The starting design is an 83-residue minibinder that lies along the edge of a β-sheet in its target, the ferric uptake regulation protein from Bacillota.

Target sequence: MENILSQVGKKLRESDYKLTPQREEILRVLIENQDKHLSAEEILGLVKEKSPEIGLATVYRTLEILYSLGLVHCMDFGDGRKRYEFELLESKSHQHHHLICLNCGKIEEIEEDLLEELEREVYKNKGFVVTNHQLKIYGFCRNCAPKKEGEI

Starting design: GPPPENVVVTILLPRDGRARVSVMVTREGKVVQIVIDVAPARHVLRAIRAAYGLAVREQLATTRPRTRLYYRMDEDGELRRLN

Folding the sequences together gives this model.
């Protein structure tokens, strides 16, 4: 936790931002839930448990800053709500692929490089060399998969 | 400093038979994100290939620090840009 906060604080200062107490609390929530896909409203709900004075505008400003620095990934789930995930910036060149359950949040990793063929094609066709990648698939695990006859 | 170089592919498969594909390419201080809404989801593999190719092409061409483009892939697998 504290090593990550120190690294983020350094990146913020390098871009003339400050890690204010409010920004730190939002960042702690993101780091503690880095395997989840939280909306801004969900982040606000978690932050308010410790810092009730923080408003949604502060959450959005912080997320915008972190996104501009490449420290969060965001995804719109098609319902008009963006979801945010803190990105660990240091990984081995052999990236793992993540399967994330939308219901229970369980994360599984696949070691096979499912992007290998696409990356070979872009190198061949465009000379674009991919040095680091991540694949995240959001769906439902076996325990949460939809059933036609009802809940089990 | 600038964000590290990375390619993030995200695939969202909700229960309603739709899919959303996102490819985000961060390189040389530039962030390009291609998002494709796919309905129905049977074309999701085609959408992944399309989003990846578009993201790389835009990353190589753009001078902007951030670019986000939205597309829709219809039931015939054809792309239409939304923005």
């Amino acid at each position: 936790m504290e090593n990550i906060l120190s690294q983020v604080g350094k990146k913020l200062r390098e871009s003339d931002y400050k890690l204010t107490p409010q920004r730190e609390e939002i960042l702690r929530v993101l780091i503690e839930n880095q395997d989840k896909h939280l909306s801004a409203e969900e982040i606000l709900g978690l932050v308010k448990e410790k810092s009730p004075e923080i408003g949604l505008a502060t959450v959005y400003r912080t997320l915008e800053i972190l996104y501009s620095l490449g420290l969060v990934h965001c995804m719109d789930f098609g319902d008009g709500r963006k979801r945010y995930e803190f990105e660990l910036l240091e990984s081995k060149s052999h990236q793992h692929h993540h399967l994330i359950c939308l219901n229970c949040g369980k994360i599984e990793e696949i070691e096979e490089d499912l992007l290998e063929e696409l990356e070979r094609e872009v190198y061949k066709n465009k000379g674009f060399v991919v040095t680091n990648h991540q694949l995240k698939i959001y769906g439902f695990c076996r325990n949460c998969a939809p059933k036609k006859e009802g809940e089990i | 400093g600038p964000p590290p170089e990375n390619v993030v592919v995200t695939i969202l498969l909700p229960r309603d038979g739709r899919a959303r594909v996102s490819v985000m390419v961060t390189r040389e201080g530039k962030v390009v994100q291609i998002v494709i809404d796919v309905a129905p989801a049977r074309h999701v593999l085609r959408a992944i290939r399309a989003a990846y190719g578009l993201a790389v092409r835009e990353q190589l061409a753009t001078t902007r620090p951030r670019t986000r483009l939205y597309y829709r892939m219809d039931e015939d697998g054809e792309l239409r840009r939304l923005n």

The binder's first strand extends the target's sheet: Val7, Val9, Ile11 and the following loop residue Leu13 form backbone hydrogen bonds with target Asn132, Gln134, Lys136 and Tyr138. Alongside, the binder's first helix sets Arg49, Tyr52 and Val56 against the target helix bearing Leu118 and Val122. Binder Arg66 and Arg68 reach from a loop to target Tyr67.

All structures and binding effects here are computed, and experiments would be needed to confirm them. Each candidate makes one replacement in the working design, the best binder so far.

## Candidate 1: Gly1→Leu

For Gly1→Leu, essentially no change in binding is predicted. The terminal glycine only grazes target Glu14, whereas leucine rests against target Leu89. Elsewhere, binder Gln33 loses its hydrogen bond to target Tyr67, which may offset the new hydrophobic contact. Glycine stays.

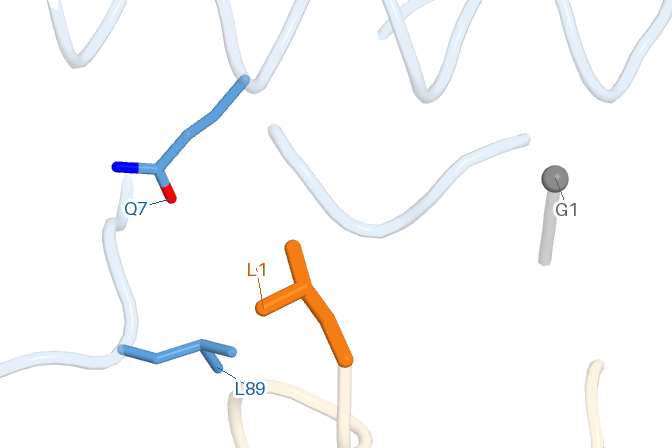
Gly1→Leu near target Gln7 and Leu89, with the old binder laid onto the new pose; the old residue is gray, the new one orange and the target's residues blue. In every panel, a dashed line is a polar contact in that particular model; the text goes by what most predictions agree on, which may be fewer bonds.

## Candidate 2: Asn6→His

The predicted binding outlook for Asn6→His is neutral. On the first strand, asparagine brushes target Asn132, His133 and Gln134, while histidine brushes Glu87, Leu88, Leu89 and Asn132. Neither side chain engages firmly in these models, and the working design keeps asparagine.

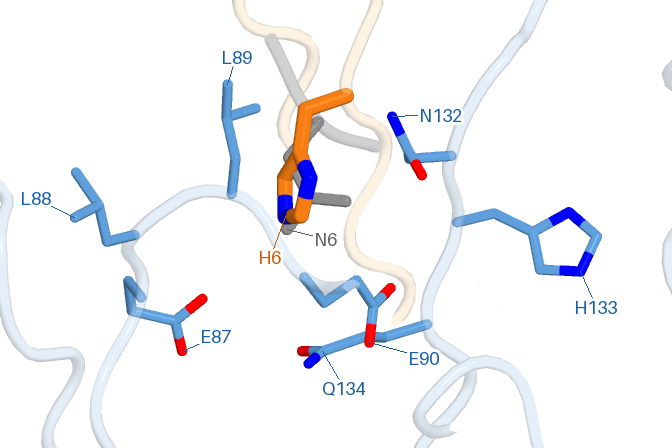
Asn6→His between target Glu87 to Glu90 and Asn132 to Gln134.

## Candidate 3: Gly53→Phe

Gly53→Phe is modelled as a probably better binder. Glycine in the first helix makes no lasting contact, but the phenyl ring lies against target Leu118, Glu121 and Val122. Covering this largely nonpolar patch plausibly outweighs a lost contact between binder Val8 and target Gln134. Phe53 enters the working design.

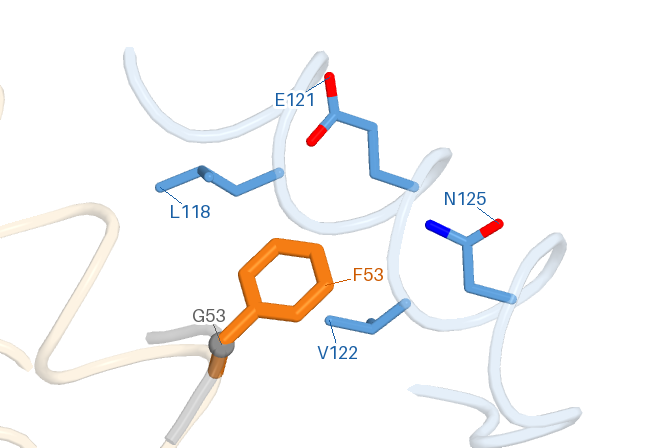
Gly53→Phe beside target Leu118, Glu121, Val122 and Asn125.

## Candidate 4: Arg15→Leu

If Arg15→Leu is introduced, binding is expected to stay about the same. Arginine, in the loop after the first strand, touches target Phe140 and hydrogen bonds to the backbone of Cys144. Leucine keeps the Phe140 contact and trades the bond for packing against target Pro146, with a shift in pose. The exchange appears even, and Arg15 remains.

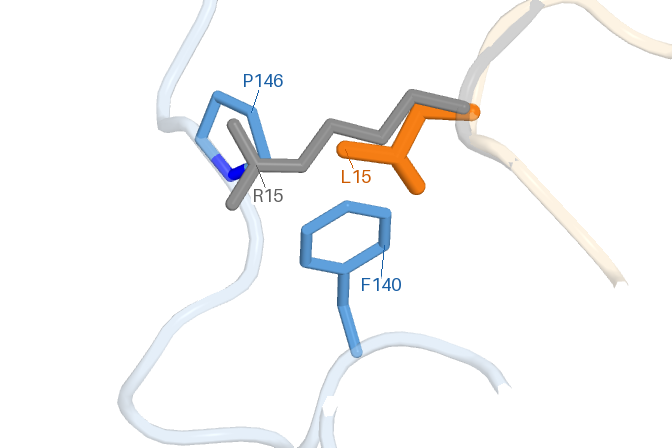
Arg15→Leu near target Phe140 and Pro146, with the old binder laid onto the new pose.

## Candidate 5: Val9→Leu

Once Val9→Leu is made, the predicted interaction is weakened. Valine, midway along the paired strand, contacts target Leu115 and Leu135. Leucine keeps the backbone hydrogen bonds but loses Leu115. Compact, β-branched valine generally suits strands and may fit this space better, so it is retained.

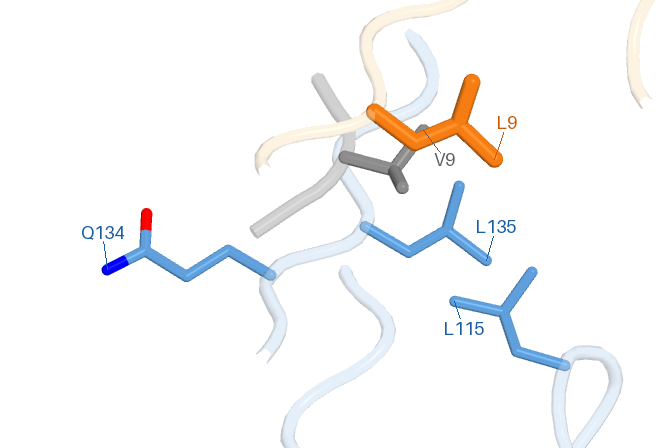
Val9→Leu among target Leu115, Gln134 and Leu135.

## Candidate 6: Arg15→Glu

The computed change in binding for Arg15→Glu is negligible. Glutamate gives up the hydrogen bond to target Cys144 and lies against Phe140 and Pro146. That a reversal is tolerated suggests charge matters little at this loop position. The working design is unchanged.

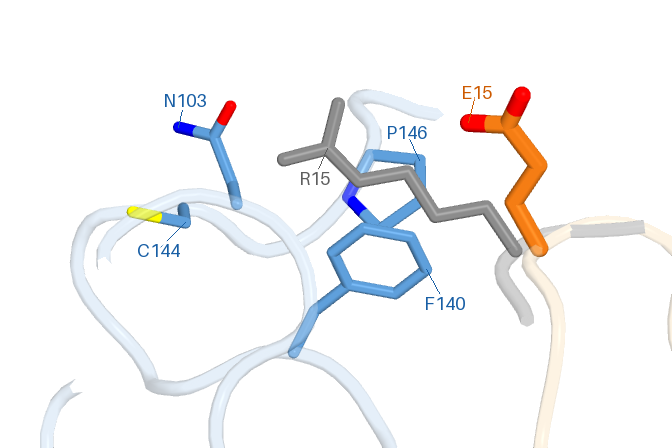
Arg15→Glu with target Asn103, Phe140, Cys144 and Pro146.

## Candidate 7: Thr10→Lys

For Thr10→Lys, the modelled outlook is likely neutral. This strand threonine contacts target His73, Met75 and Tyr138. Lysine keeps Tyr138 and runs alongside target Lys136, bringing two positive charges together. New contacts from binder Tyr52 to target Glu119 and Val130 may compensate. Threonine stays.

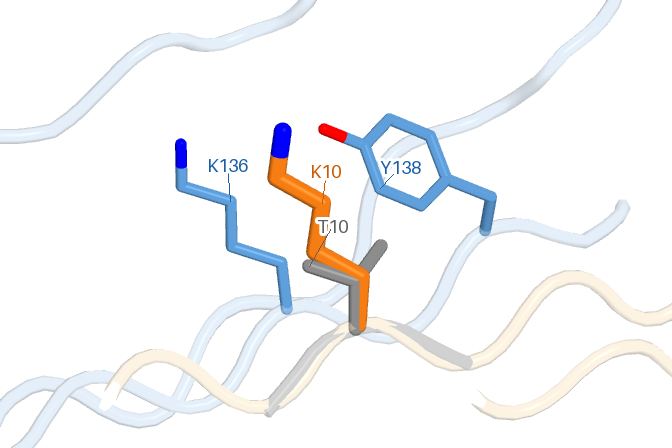
Thr10→Lys near target Lys136 and Tyr138, with the old binder laid onto the new pose.

## Candidate 8: Glu5→Phe

Glu5→Phe is probably a neutral change, according to the prediction. At the start of the first strand, glutamate's backbone bonds to target Thr131 and Asn132. Phenylalanine adds backbone pairing with Thr131 and meets target Phe128, but binder Arg27 loses its own contact with that ring. One contact may simply displace another, and the replacement is set aside.

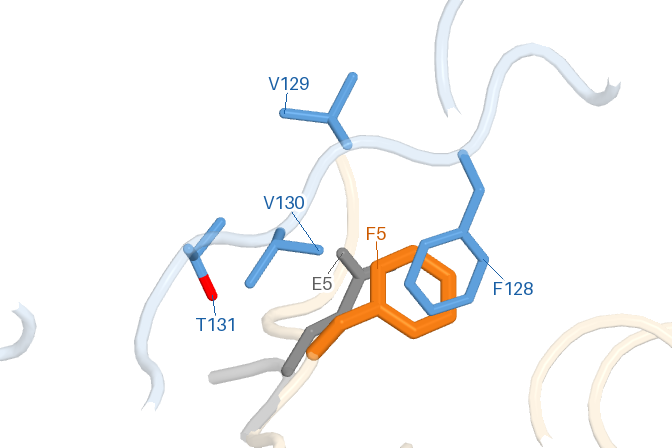
Glu5→Phe beside target Phe128, Val129, Val130 and Thr131.

## Candidate 9: Ile48→Glu

If Ile48→Glu is introduced, binding is predicted to weaken greatly. Isoleucine in the first helix only skims target Leu118, yet the glutamate variant cannot be placed reliably on the target. With no new contacts to inspect, one can only infer that a charge in these nonpolar surroundings disturbs the interface or the binder's fold. The candidate is dropped.

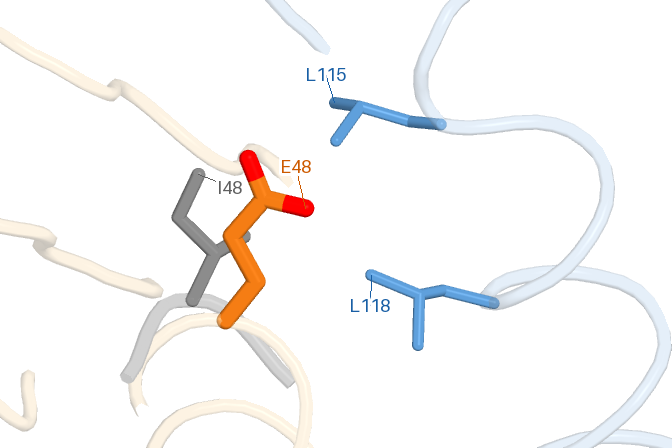
Ile48→Glu near target Leu115 and Leu118, with the variant laid onto the earlier design's pose.

## Candidate 10: Arg68→Pro

Once Arg68→Pro is made, the modelled interaction is strengthened. The loop arginine leans on target Tyr67 but sits near positively charged target Lys82. Proline removes that charge and hardly reaches Tyr67, which binder Thr67 now engages through packing and a hydrogen bond. Binder Gln33 also gains a bond to target His73. Relieved repulsion and a resettled loop may both contribute. Pro68 is carried forward.

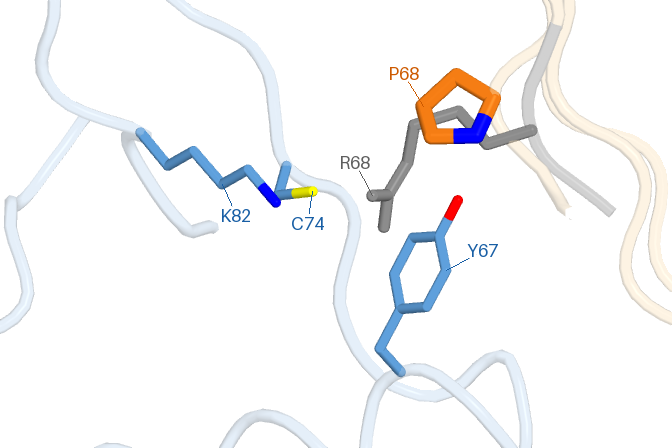
Arg68→Pro with target Tyr67, Cys74 and Lys82.

## Candidate 11: Glu5→Ala

The predicted change for Glu5→Ala is an increase in binding. In the current working design, glutamate already touches target Phe128. Alanine keeps that contact, while its backbone pairing moves from target Thr131 and Asn132 to Val129 and Thr131. Binder Pro2 now meets target Val129, and binder Asn6 bonds to Asn132, although binder Val56 and Thr67 lose interactions. Since phenylalanine brought no gain earlier, small size may matter more than loss of charge. Ala5 is adopted.

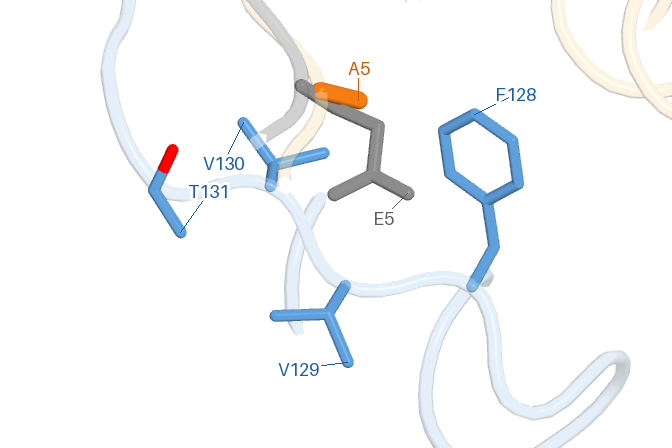
Glu5→Ala beside target Phe128, Val129, Val130 and Thr131.

## Candidate 12: Lys30→Arg

The computed outlook for Lys30→Arg is neutral. Neither side chain on the third strand holds a contact with the target. Nearby, binder Thr26 and Val31 come to touch target Gly70 and Tyr67, respectively, without evident benefit. Lysine remains.

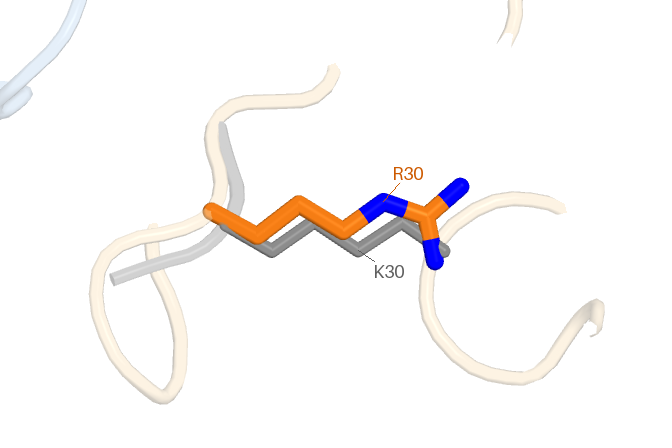
Lys30→Arg, with no target residue close enough to be drawn.

## Candidate 13: Arg49→Lys

Arg49→Lys is modelled as a probably equivalent binder. From the first helix, both residues lie against target Leu118 and form a salt bridge with Glu121. Either long, positive side chain seems able to fill the role, and arginine is kept.

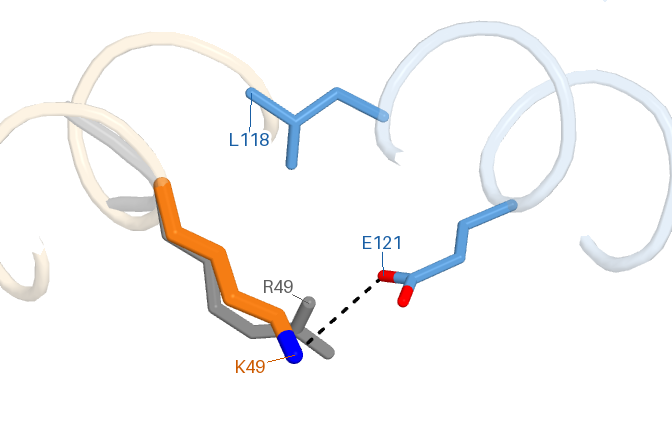
Arg49→Lys facing target Leu118 and Glu121.

## Candidate 14: Val9→Phe

If Val9→Phe is introduced, binding is expected to weaken. Phenylalanine preserves valine's backbone bonds and its contacts with target Leu115 and Leu135, so the contacts do not explain the loss. Taken with the leucine result, it suggests limited room for a larger side chain. Valine stays.

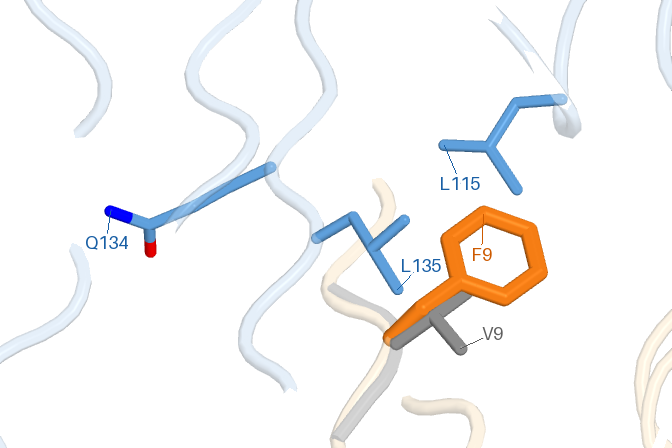
Val9→Phe among target Leu115, Gln134 and Leu135.

## Candidate 15: Val8→Phe

Once Val8→Phe is made, the predicted interaction is about as strong as before. Valine, on the opposite face of the strand from binder Val9, touches target Glu87. The ring also reaches target His73, Gln134 and Lys136, but these polar neighbors may offer little reward for hydrophobic bulk. The replacement is not kept.

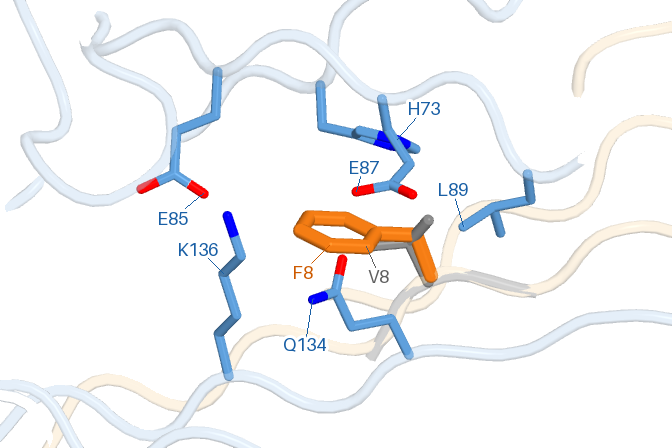
Val8→Phe with target His73, Glu87, Gln134 and Lys136 among its neighbors.

## Candidate 16: Arg15→Met

For Arg15→Met, no appreciable change in binding is computed. Methionine matches arginine's packing against target Phe140 and Pro146 but lacks the hydrogen bond to Cys144. As with leucine and glutamate, that bond appears dispensable. The working design keeps Arg15.

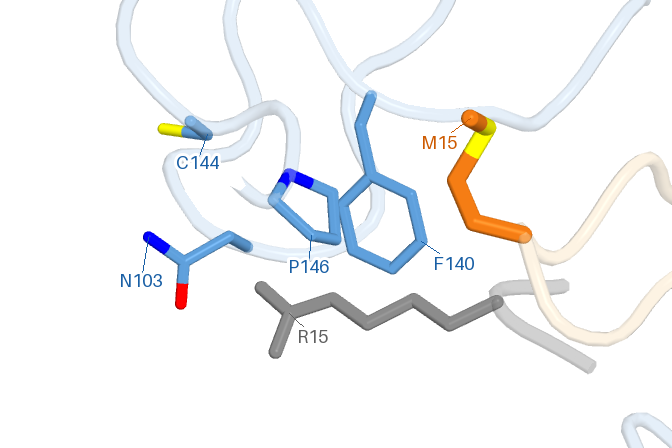
Arg15→Met with target Asn103, Phe140, Cys144 and Pro146.

## Candidate 17: Leu12→Phe

The predicted binding outlook for Leu12→Phe is negative. At the end of the first strand, leucine nestles against target Phe77 and Leu102. Phenylalanine keeps Phe77 but leaves Leu102 for target His37, Met75 and Tyr138, and binder Ala5 loses its pairing with target Val129. The rigid ring may fit less well despite its wider reach. Leucine is retained.

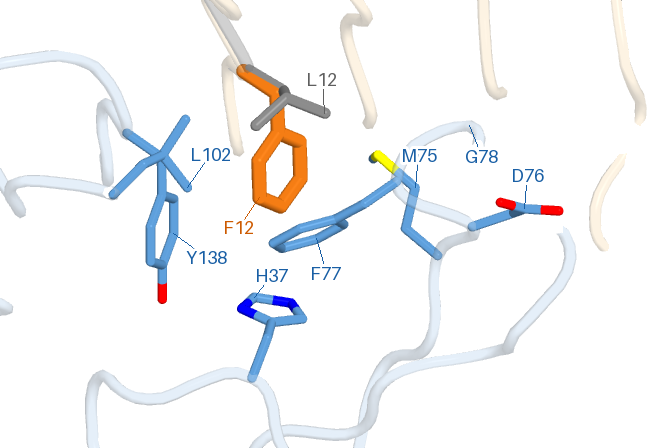
Leu12→Phe amid target residues including His37, Met75, Phe77, Leu102 and Tyr138.

## Candidate 18: Ile48→Leu

Ile48→Leu probably gives a better binder, by prediction. Where isoleucine scarcely reaches target Leu118, leucine settles against it. A helical turn away, binder Tyr52 gains packing with target Glu119 and Val130 and a hydrogen bond to Glu119. Moving the side chain's branch point may seat the helix better, outweighing contacts lost at binder Pro2, Pro4 and Ala5. Leu48 joins the working design.

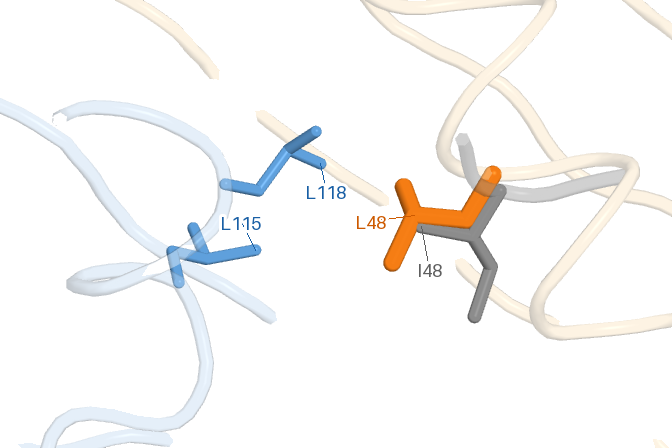
Ile48→Leu near target Leu115 and Leu118.

## Candidate 19: Arg49→Met

If Arg49→Met is introduced, predicted binding stays about the same. Methionine keeps the contact with target Leu118 but forfeits the salt bridge to Glu121, and binder Thr10, Ser22 and Gln33 lose contacts with target His73. The salt bridge thus seems inessential. Arginine remains.

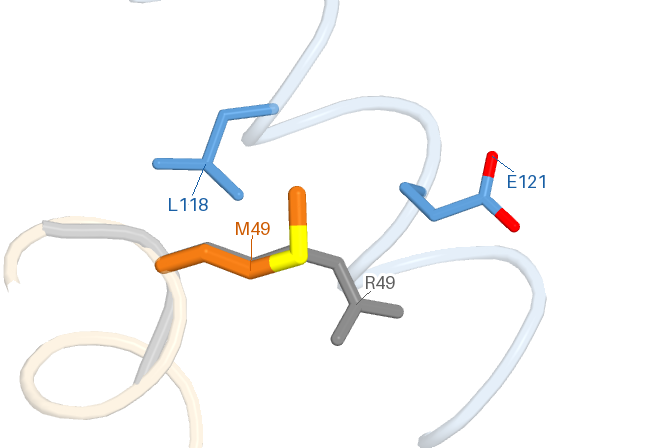
Arg49→Met facing target Leu118 and Glu121.

## The resulting design

The best design overall combines Gly53→Phe, Arg68→Pro, Glu5→Ala and Ile48→Leu. It is predicted to bind far better than the starting design, and its interface is modelled with confidence.

Final design: GPPPANVVVTILLPRDGRARVSVMVTREGKVVQIVIDVAPARHVLRALRAAYFLAVREQLATTRPRTPLYYRMDEDGELRRLN

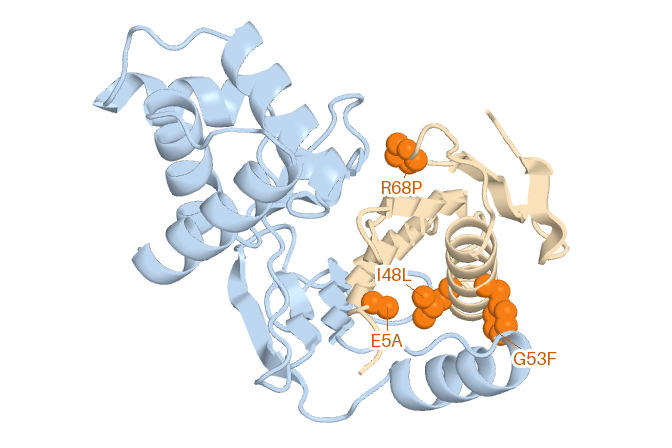
The final complex, with the target pale blue, the binder pale orange and the side chains that differ from the start as orange spheres.

The predictions favor a binder that pairs a strand with target Thr131 to Tyr138 and lines it with moderately sized hydrophobic side chains. Binder Val9 suits target Leu115 and Leu135, and binder Leu12 suits Phe77 and Leu102. The larger residues tried at these positions are best avoided, and small alanine is preferred at binder position 5.

They also favor a helix that covers target Leu118 and Val122 with nonpolar side chains: leucine at binder position 48 and phenylalanine at 53, supported by Tyr52 and Val56. Glutamate at 48 is the most damaging replacement tried. Near target Lys82, proline at binder position 68 is preferred to positively charged arginine.

Binder positions 1, 6, 8, 10, 15, 30 and 49 tolerate the replacements tried without gaining from them. Extra contacts alone do not ensure better predicted binding, which appears to depend on a closely fitted strand and a well-covered hydrophobic patch beside it.